# Side chains at the interface of a minibinder and a Nocardia ATP-binding protein

The target is an ATP-binding protein from Nocardia, possibly a single domain of it.

Target sequence: MRVITCAFGAPATETTTVAVRIPADARHLALIRAMTDTVCLVADVPFDAAADIRLAINEAATMLLVGAAPGSVLGCAFTYGADRMSVRVDSVAAFGDEVPEGDPLSWELVRMLTSSLSISRDPFDSEIGGYPTVIEFSWERGPFDDT

Starting minibinder: MINITITIEKGGKEKVFTLEEIKKVVDEEESDFLKKALEALETGNISEPDDEKRLHFITLVLDKDFN

Modelled complex:
Amino acid sequence: MRVITCAFGAPATETTTVAVRIPADARHLALIRAMTDTVCLVADVPFDAAADIRLAINEAATMLLVGAAPGSVLGCAFTYGADRMSVRVDSVAAFGDEVPEGDPLSWELVRMLTSSLSISRDPFDSEIGGYPTVIEFSWERGPFDDT
Amino acid sequence: MINITITIEKGGKEKVFTLEEIKKVVDEEESDFLKKALEALETGNISEPDDEKRLHFITLVLDKDFN
């Protein structure tokens, strides 16, 4: 067992952000999935957790894509450190309706597979031509997780 | 024209990889495998079974270049 003492003066965590912005269309979802694989590998995310994150990202990105304003951008940002990964997926929605529930079973699965899940939609923003919409979720490493 | 960017940030250091920057990194690798991935990325024609795997390797190369 390796013991590391960081209680006095050391930074609590250092985080890395990897983000992508792509045209909001289905052709580019493969890049988001590929980046998920890369980030999980680099962040040393366990295989089962990486599969959960990949599924959650795919559902979130697909949901935002369906409602995206034509010609808009889909963004995905991964922020990770030693014990946590946060994912933010964002788009500009064409309509101000409540965020569509989508498939309720798929959405409940995402909630069950992640540590947190939030969905928000801002009022119409005339400068961007739509409703800024964000889905965020996170994963946290267990207390005794090791290779 | 497709406007794709990848951004990596750590410890106050930030690098934005536009398609032009991605092309430079891929060209330095001199890899046909990665060149096919770049073509798929530039055109948005991501239809071959291996395209997702190739895109994974592009992202790995960008992460390596950042560090």
């Amino acid at each position: 067992m390796r013991v590391i003492t960081c209680a006095f003066g050391a930074p609590a965590t250092e985080t890395t952000t990897v983000a992508v912005r792509i045209p909001a269309d289905a052709r580019h979802l493969a890049l988001i999935r590929a980046m998920t694989d890369t980030v999980c590998l680099v962040a040393d995310v366990p295989f089962d957790a990486a599969a959960d994150i990949r599924l959650a990202i795919n559902e979130a990105a697909t949901m935002l894509l369906v409602g995206a304003a034509p010609g808009s951008v889909l963004g995905c940002a991964f922020t990770y450190g030693a014990d946590r990964m946060s994912v933010r997926v964002d788009s500009v929605a064409a309509f101000g309706d409540e965020v569509p529930e989508g498939d309720p079973l798929s959405w409940e699965l995402v909630r069950m597979l992640t540590s947190s899940l939030s969905i928000s939609r801002d009022p119409f923003d005339s400068e961007i031509g739509g409703y800024p919409t964000v889905i965020e979720f996170s994963w946290e490493r267990g207390p005794f997780d090791d290779t | 024209m497709i406007n794709i960017t990848i951004t990596i940030e750590k410890g106050g250091k930030e690098k934005v990889f536009t398609l032009e920057e991605i092309k430079k990194v891929v060209d330095e690798e001199e890899s046909d495998f990665l060149k096919k991935a770049l073509e798929a990325l530039e055109t948005g024609n991501i239809s071959e079974p291996d395209d997702e795997k190739r895109l994974h390797f592009i992202t790995l190369v960008l992460d390596k270049d950042f560090n």

Every structure and every change in binding described here is a computer prediction, not a measurement.

## The binder's strand and third helix

Does mutating the binder with T5F/E52Y hurt its binding?

Yes, predicted binding suffers badly, and the starting design remains the running best. Binder T5 makes a backbone hydrogen bond with target R21, while binder E52 forms salt bridges with target R33 and R54. Tyrosine cannot supply that negative charge, but the variant has no reliable bound structure, and either mutation could be responsible.

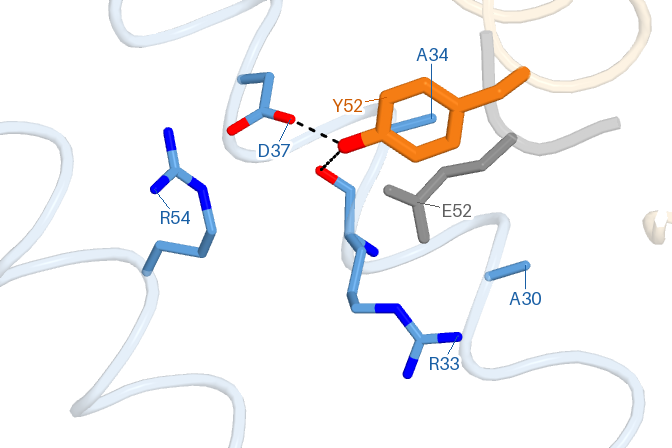
E52Y beside target A30, R33, A34, D37 and R54, with the old side chain gray, the new one orange and target residues blue. Each close-up shows one of several predicted models, with close polar atoms joined by dashes; the text goes by what most predictions agree on, which may be fewer bonds.

Might T5G/I46K make this a weaker binder?

Yes, it is predicted to be far weaker, and it is set aside. No trustworthy placement on the target emerges. Glycine may loosen the strand where it pairs with target R21, and lysine puts a charge where binder I46 rested against the nonpolar target A30. This step cannot separate the two effects.

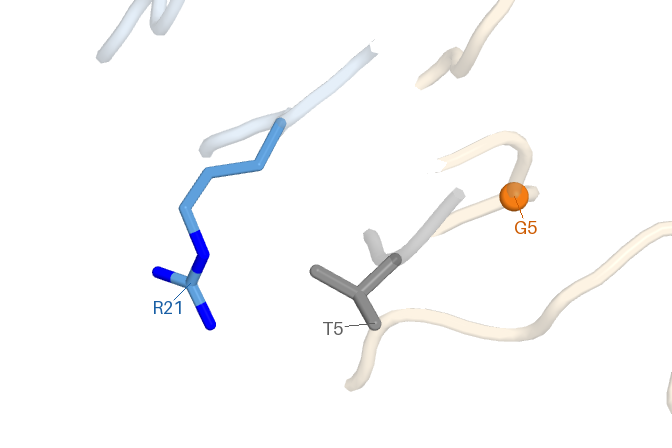
T5G near target R21, with the variant overlaid on the earlier design's pose.

How would binding shift if the binder took on T59I?

It is expected to stay about level, so T59 is kept. Threonine lies against target M35 and T38, and isoleucine adds target A34. Elsewhere, binder I8 leaves target V18, binder H56 loses a backbone hydrogen bond to target T38, and binder E52 escapes the like charge of target D37. Gains and losses may cancel.

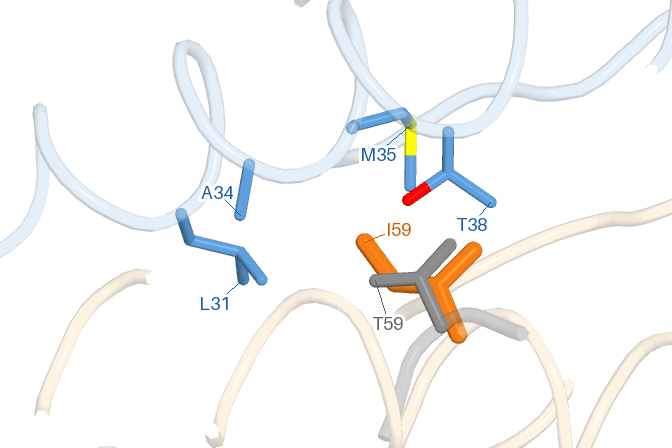
T59I with target L31, A34, M35 and T38.

What is the verdict on E52I/D63S?

Unfavourable: predicted binding goes down, and neither mutation is kept. Isoleucine still touches target A34 but gives up the salt bridges to target R33 and R54. Binder D63 only grazed target V42, and serine finds no lasting partner. Packing also shifts, with binder I4, I46 and L55 gaining contacts while I6 and I8 lose theirs. The missing salt bridges are a plausible, unproven cause.

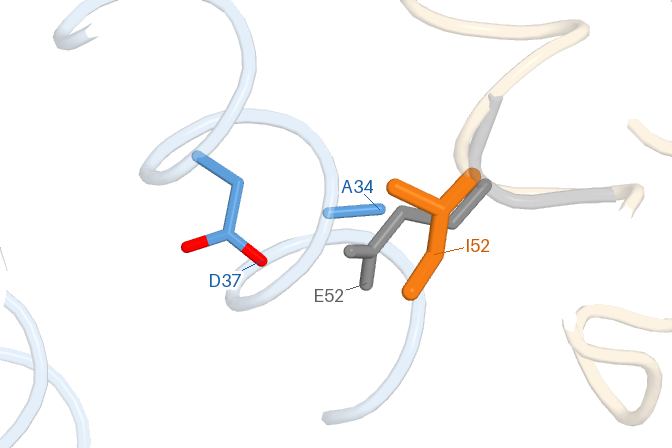
E52I near target A34 and D37, with the old binder overlaid on the new pose.

If E9R were the only difference from the running best, would binding remain the same?

Yes, roughly, according to the prediction, and E9 stays. Arginine preserves the backbone hydrogen bond with target T17 and adds some packing against it. A bond between main chains needs no particular side-chain charge, which probably explains why the reversal is tolerated.

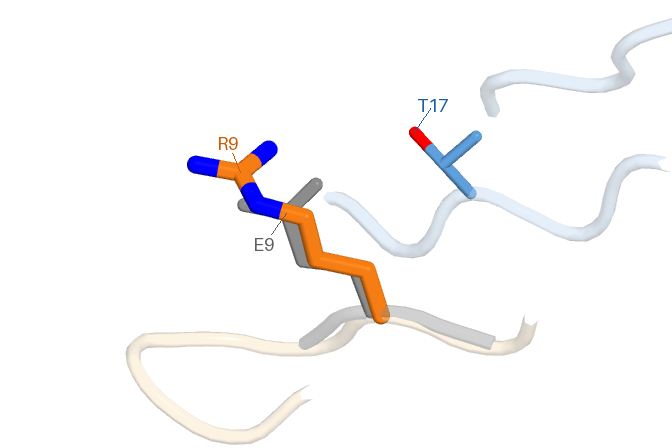
E9R beside target T17.

## The target's helix and neighbouring strand

Does G44D/L55Q hurt binding?

Yes, modelled binding falls steeply, and the pair is dropped. Binder G44 sits lightly by target R27 and H28, and binder L55 covers target A30 and L31. The variant's position is too uncertain to show new contacts. Aspartate could strain a loop suited to glycine, and glutamine is a polar replacement on a nonpolar patch.

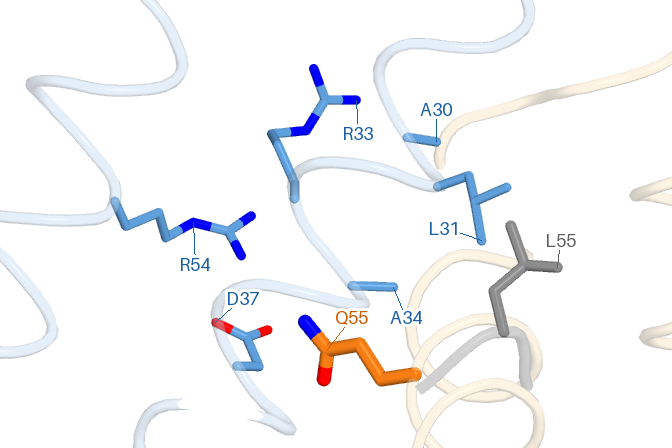
L55Q overlaid on the earlier design's pose, with target A30, L31, R33, A34, D37 and R54.

Would I8R/E52R leave the binder weaker?

Yes, much weaker by prediction, so the start is still the running best. No dependable complex is found. One arginine replaces the hydrophobic contact of binder I8 with target V18, and the other would face target R33 and R54, presumably turning attraction into repulsion. Either could be enough.

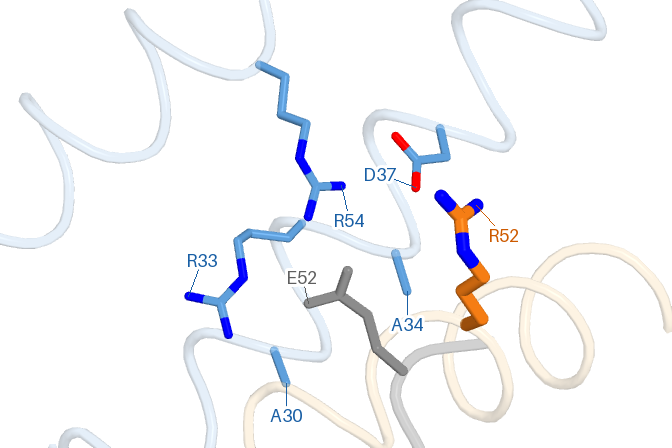
E52R overlaid on the earlier design's pose, with target A30, R33, A34, D37 and R54.

How would binding move with I46Y?

It is predicted to strengthen greatly, and this variant becomes the running best. Isoleucine in this binder loop packed only against target A30. Tyrosine keeps that contact, extends across target R27 and H28, and hydrogen bonds to H28. A broad ring with a polar tip appears well matched to this partly polar stretch of the helix.

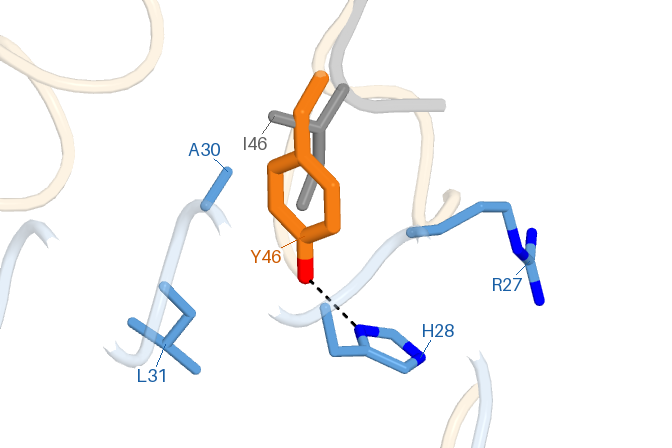
I46Y with target R27, H28, A30 and L31.

What verdict does I6V/Y46A earn?

Strongly unfavourable: computed binding drops sharply, and the Y46 design stands. Valine only skims target A19, V20 and M35, where isoleucine sat against the latter two. Alanine scarcely reaches target R27 and A30 and loses the hydrogen bond to target H28. Binder L60 also parts from target L41. Both mutations shorten a contacting side chain, so this step alone cannot apportion the loss.

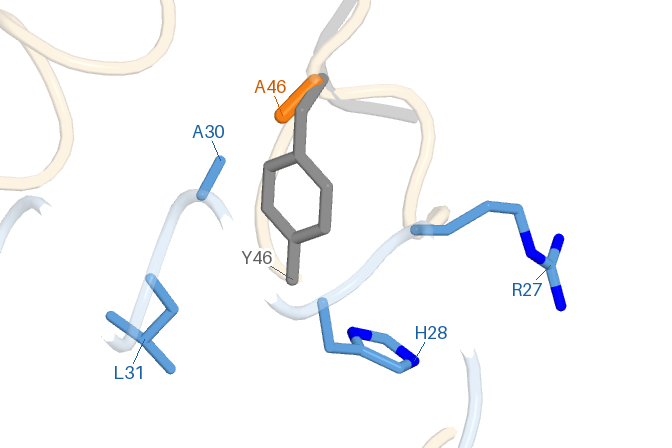
Y46A with target R27, H28, A30 and L31.

With E9Q as the sole change, would binding hold steady?

Yes, it is expected to stay about the same, and the mutation is not adopted. Glutamine makes the same backbone hydrogen bond with target T17. Negative, positive and neutral residues have now fared alike here, suggesting that the main chain does the work.

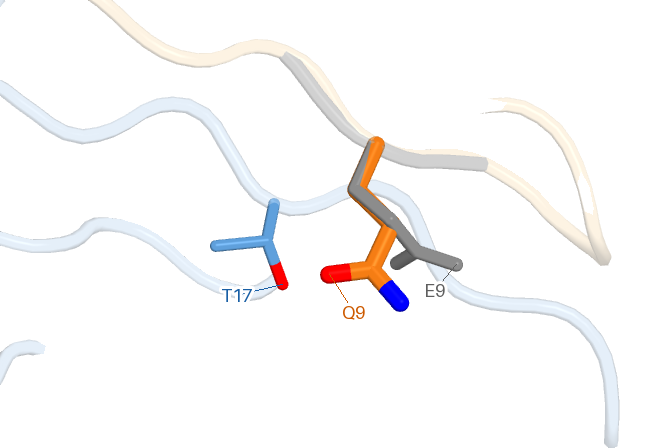
E9Q beside target T17.

Does I6V alone hurt binding?

No, predicted binding is essentially unchanged, and the running best keeps I6. With binder Y46 present, valine does pack against target V20 and M35. Binder I4 picks up target V20, while binder L41 and L55 lose touch with target L31 and A30, respectively. This tolerance points to Y46A as the main cause of the earlier pair's loss, though the two may compound each other.

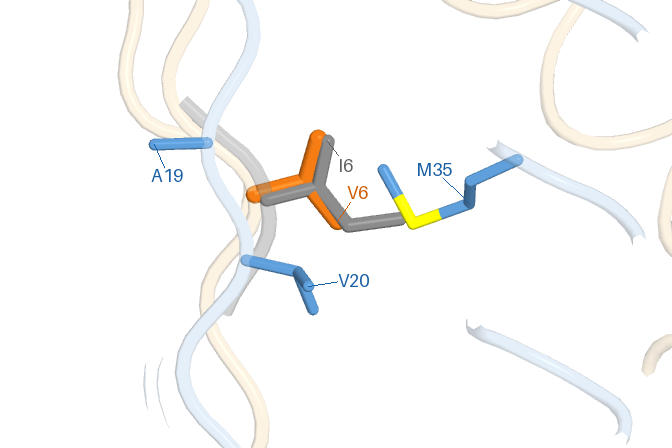
I6V with target A19, V20 and M35.

Could L55Q by itself make a weaker binder?

Yes, a far weaker one in the prediction, so leucine stays. Glutamine retains contact with target L31 but not A30, and binder L60 slips off target L41. The likely difficulty is that an amide gives up water to sit against side chains that offer it no hydrogen bonds. This mutation could account for the G44D/L55Q result, leaving the effect of G44D unknown.

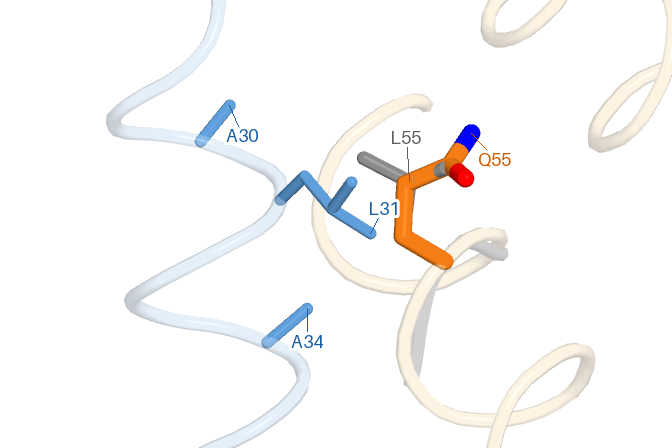
L55Q with target A30, L31 and A34.

## Around the rim of the interface

How would binding respond to M1S/V61A?

It is predicted to strengthen, and both mutations join Y46 in the running best. Neither binder position 1, at the chain's tip, nor 61, in the third helix, has a persistent target contact before or after. The contacts do not explain the gain, and neither mutation can be credited alone.

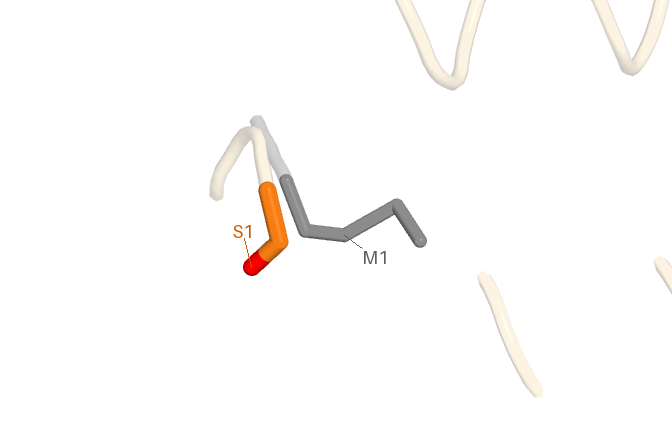
M1S, with no target residue near enough to draw.

What is the verdict on K10Q?

Neutral: predicted binding is flat, and K10 remains. Both side chains lie against target E14 and T16. Glutamine exchanges lysine's salt bridge with E14 for a hydrogen bond to T16, and one polar contact may make up for the other.

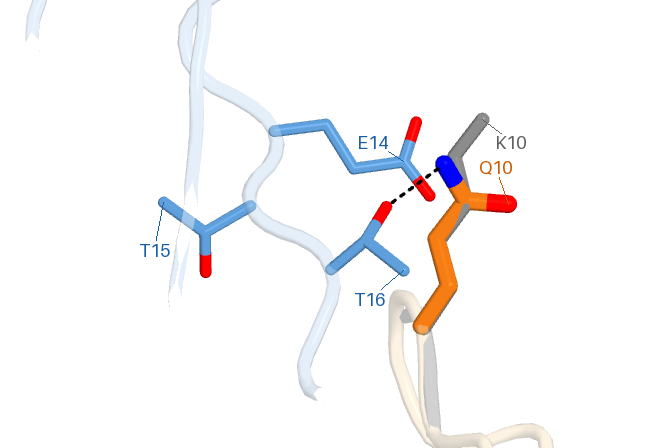
K10Q with target E14, T15 and T16.

If only I4A/G11Y separated a variant from the running best, would binding be the same?

No, it is predicted to decrease, and the pair is left behind. Binder I4 nestles against target I22 and L31, whereas alanine merely brushes target R21 and I22. Binder G11 had faint contact with target T15, and tyrosine settles on nothing. Neighbouring binder K10 also loses its packing and salt bridge with target E14, so the cost could arise at either end of the strand.

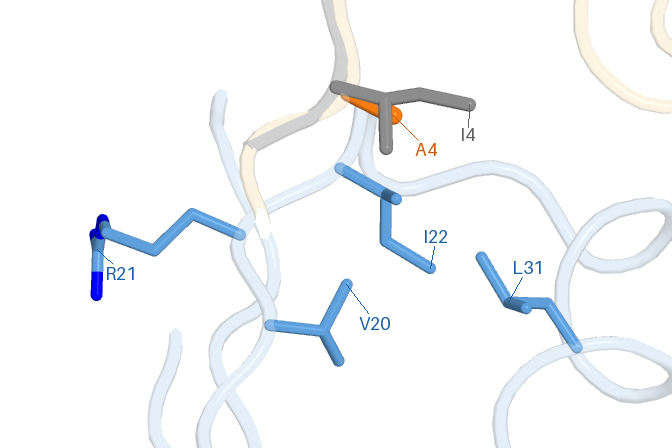
I4A with target V20, R21, I22 and L31.

Does I2V/L60M hurt binding?

No, modelled binding hardly changes, and the running best stays as it is. Valine meets target P23 and H28 as isoleucine did, and methionine takes over leucine's contacts with target T38 and L41. Both positions seem to accept a similar hydrophobic side chain, at least in combination.

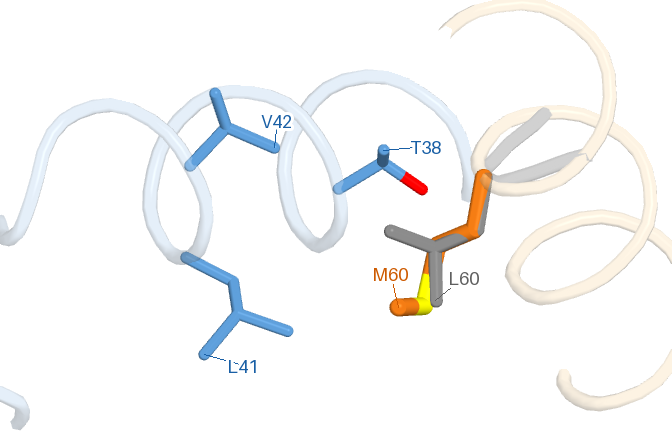
L60M with target T38, L41 and V42.

Is the binder any weaker with K10H/L41D?

Yes, it is predicted to be far weaker, and neither mutation is carried forward. Histidine loses the salt bridge with target E14 and instead hydrogen bonds to target T16 and the backbone of T15. Binder L41, in the second helix, leaned on target L31, but aspartate holds no contact. The binder shifts: its I2 reaches target S72 and V73 and its I4 reaches target P23, while its I8 leaves target V18 and its G44 and Y46 lose their contacts with target R27. A charge at a hydrophobic site is the likelier cause, but L41D is not tested alone.

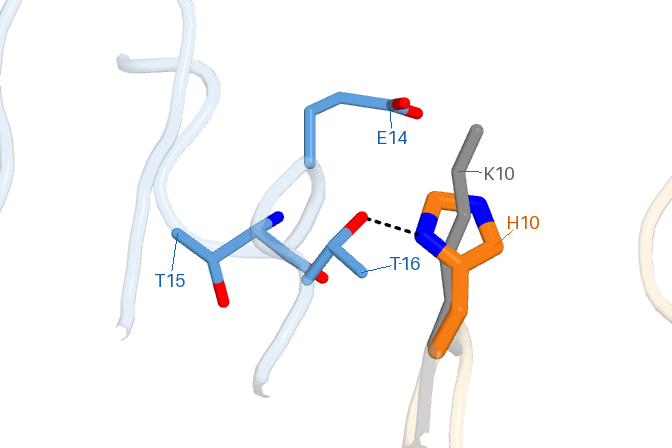
K10H with target E14, T15 and T16.

## The interface as a whole

Which design ranks highest?

The M1S/I46Y/V61A variant does, with a confidently modelled interface and far stronger predicted binding than the start.

Its sequence: SINITITIEKGGKEKVFTLEEIKKVVDEEESDFLKKALEALETGNYSEPDDEKRLHFITLALDKDFN

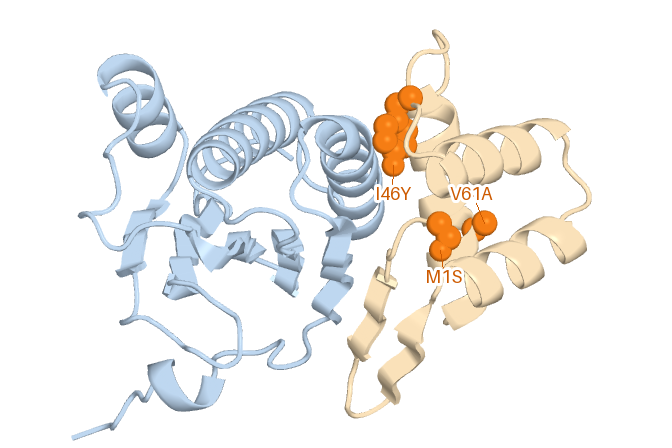
The final complex, with the target pale blue, the binder pale orange and side chains that differ from the start as orange spheres.

What does this target want from a binder?

The predictions most clearly favor close coverage of the target's helix from R27 to L31. Tyrosine at binder position 46 supplies broad packing and a hydrogen bond, and leucine at 55 supplies a nonpolar surface; single mutations support both. Evidence from paired mutations also favors leucine at binder 41 and a negative charge at binder 52, facing target R33 and R54. Further along, binder H56, never varied, hydrogen bonds with target T38, flanked by binder T59 and L60.

Along the target's strand, the predictions favor backbone pairing through binder positions 5, 7 and 9, with hydrophobic side chains at 4, 6 and 8. Binder positions 2, 6, 9, 10, 59 and 60 each tolerate some substitution, and S1 with A61 helps for reasons the contacts do not reveal. The clearest things to avoid are a polar residue like glutamine at binder 55 and a tiny one at 46. Less certainly, the predictions disfavor charges at binder 8, 41 and 46, trimming I4, and giving up the glutamate at 52.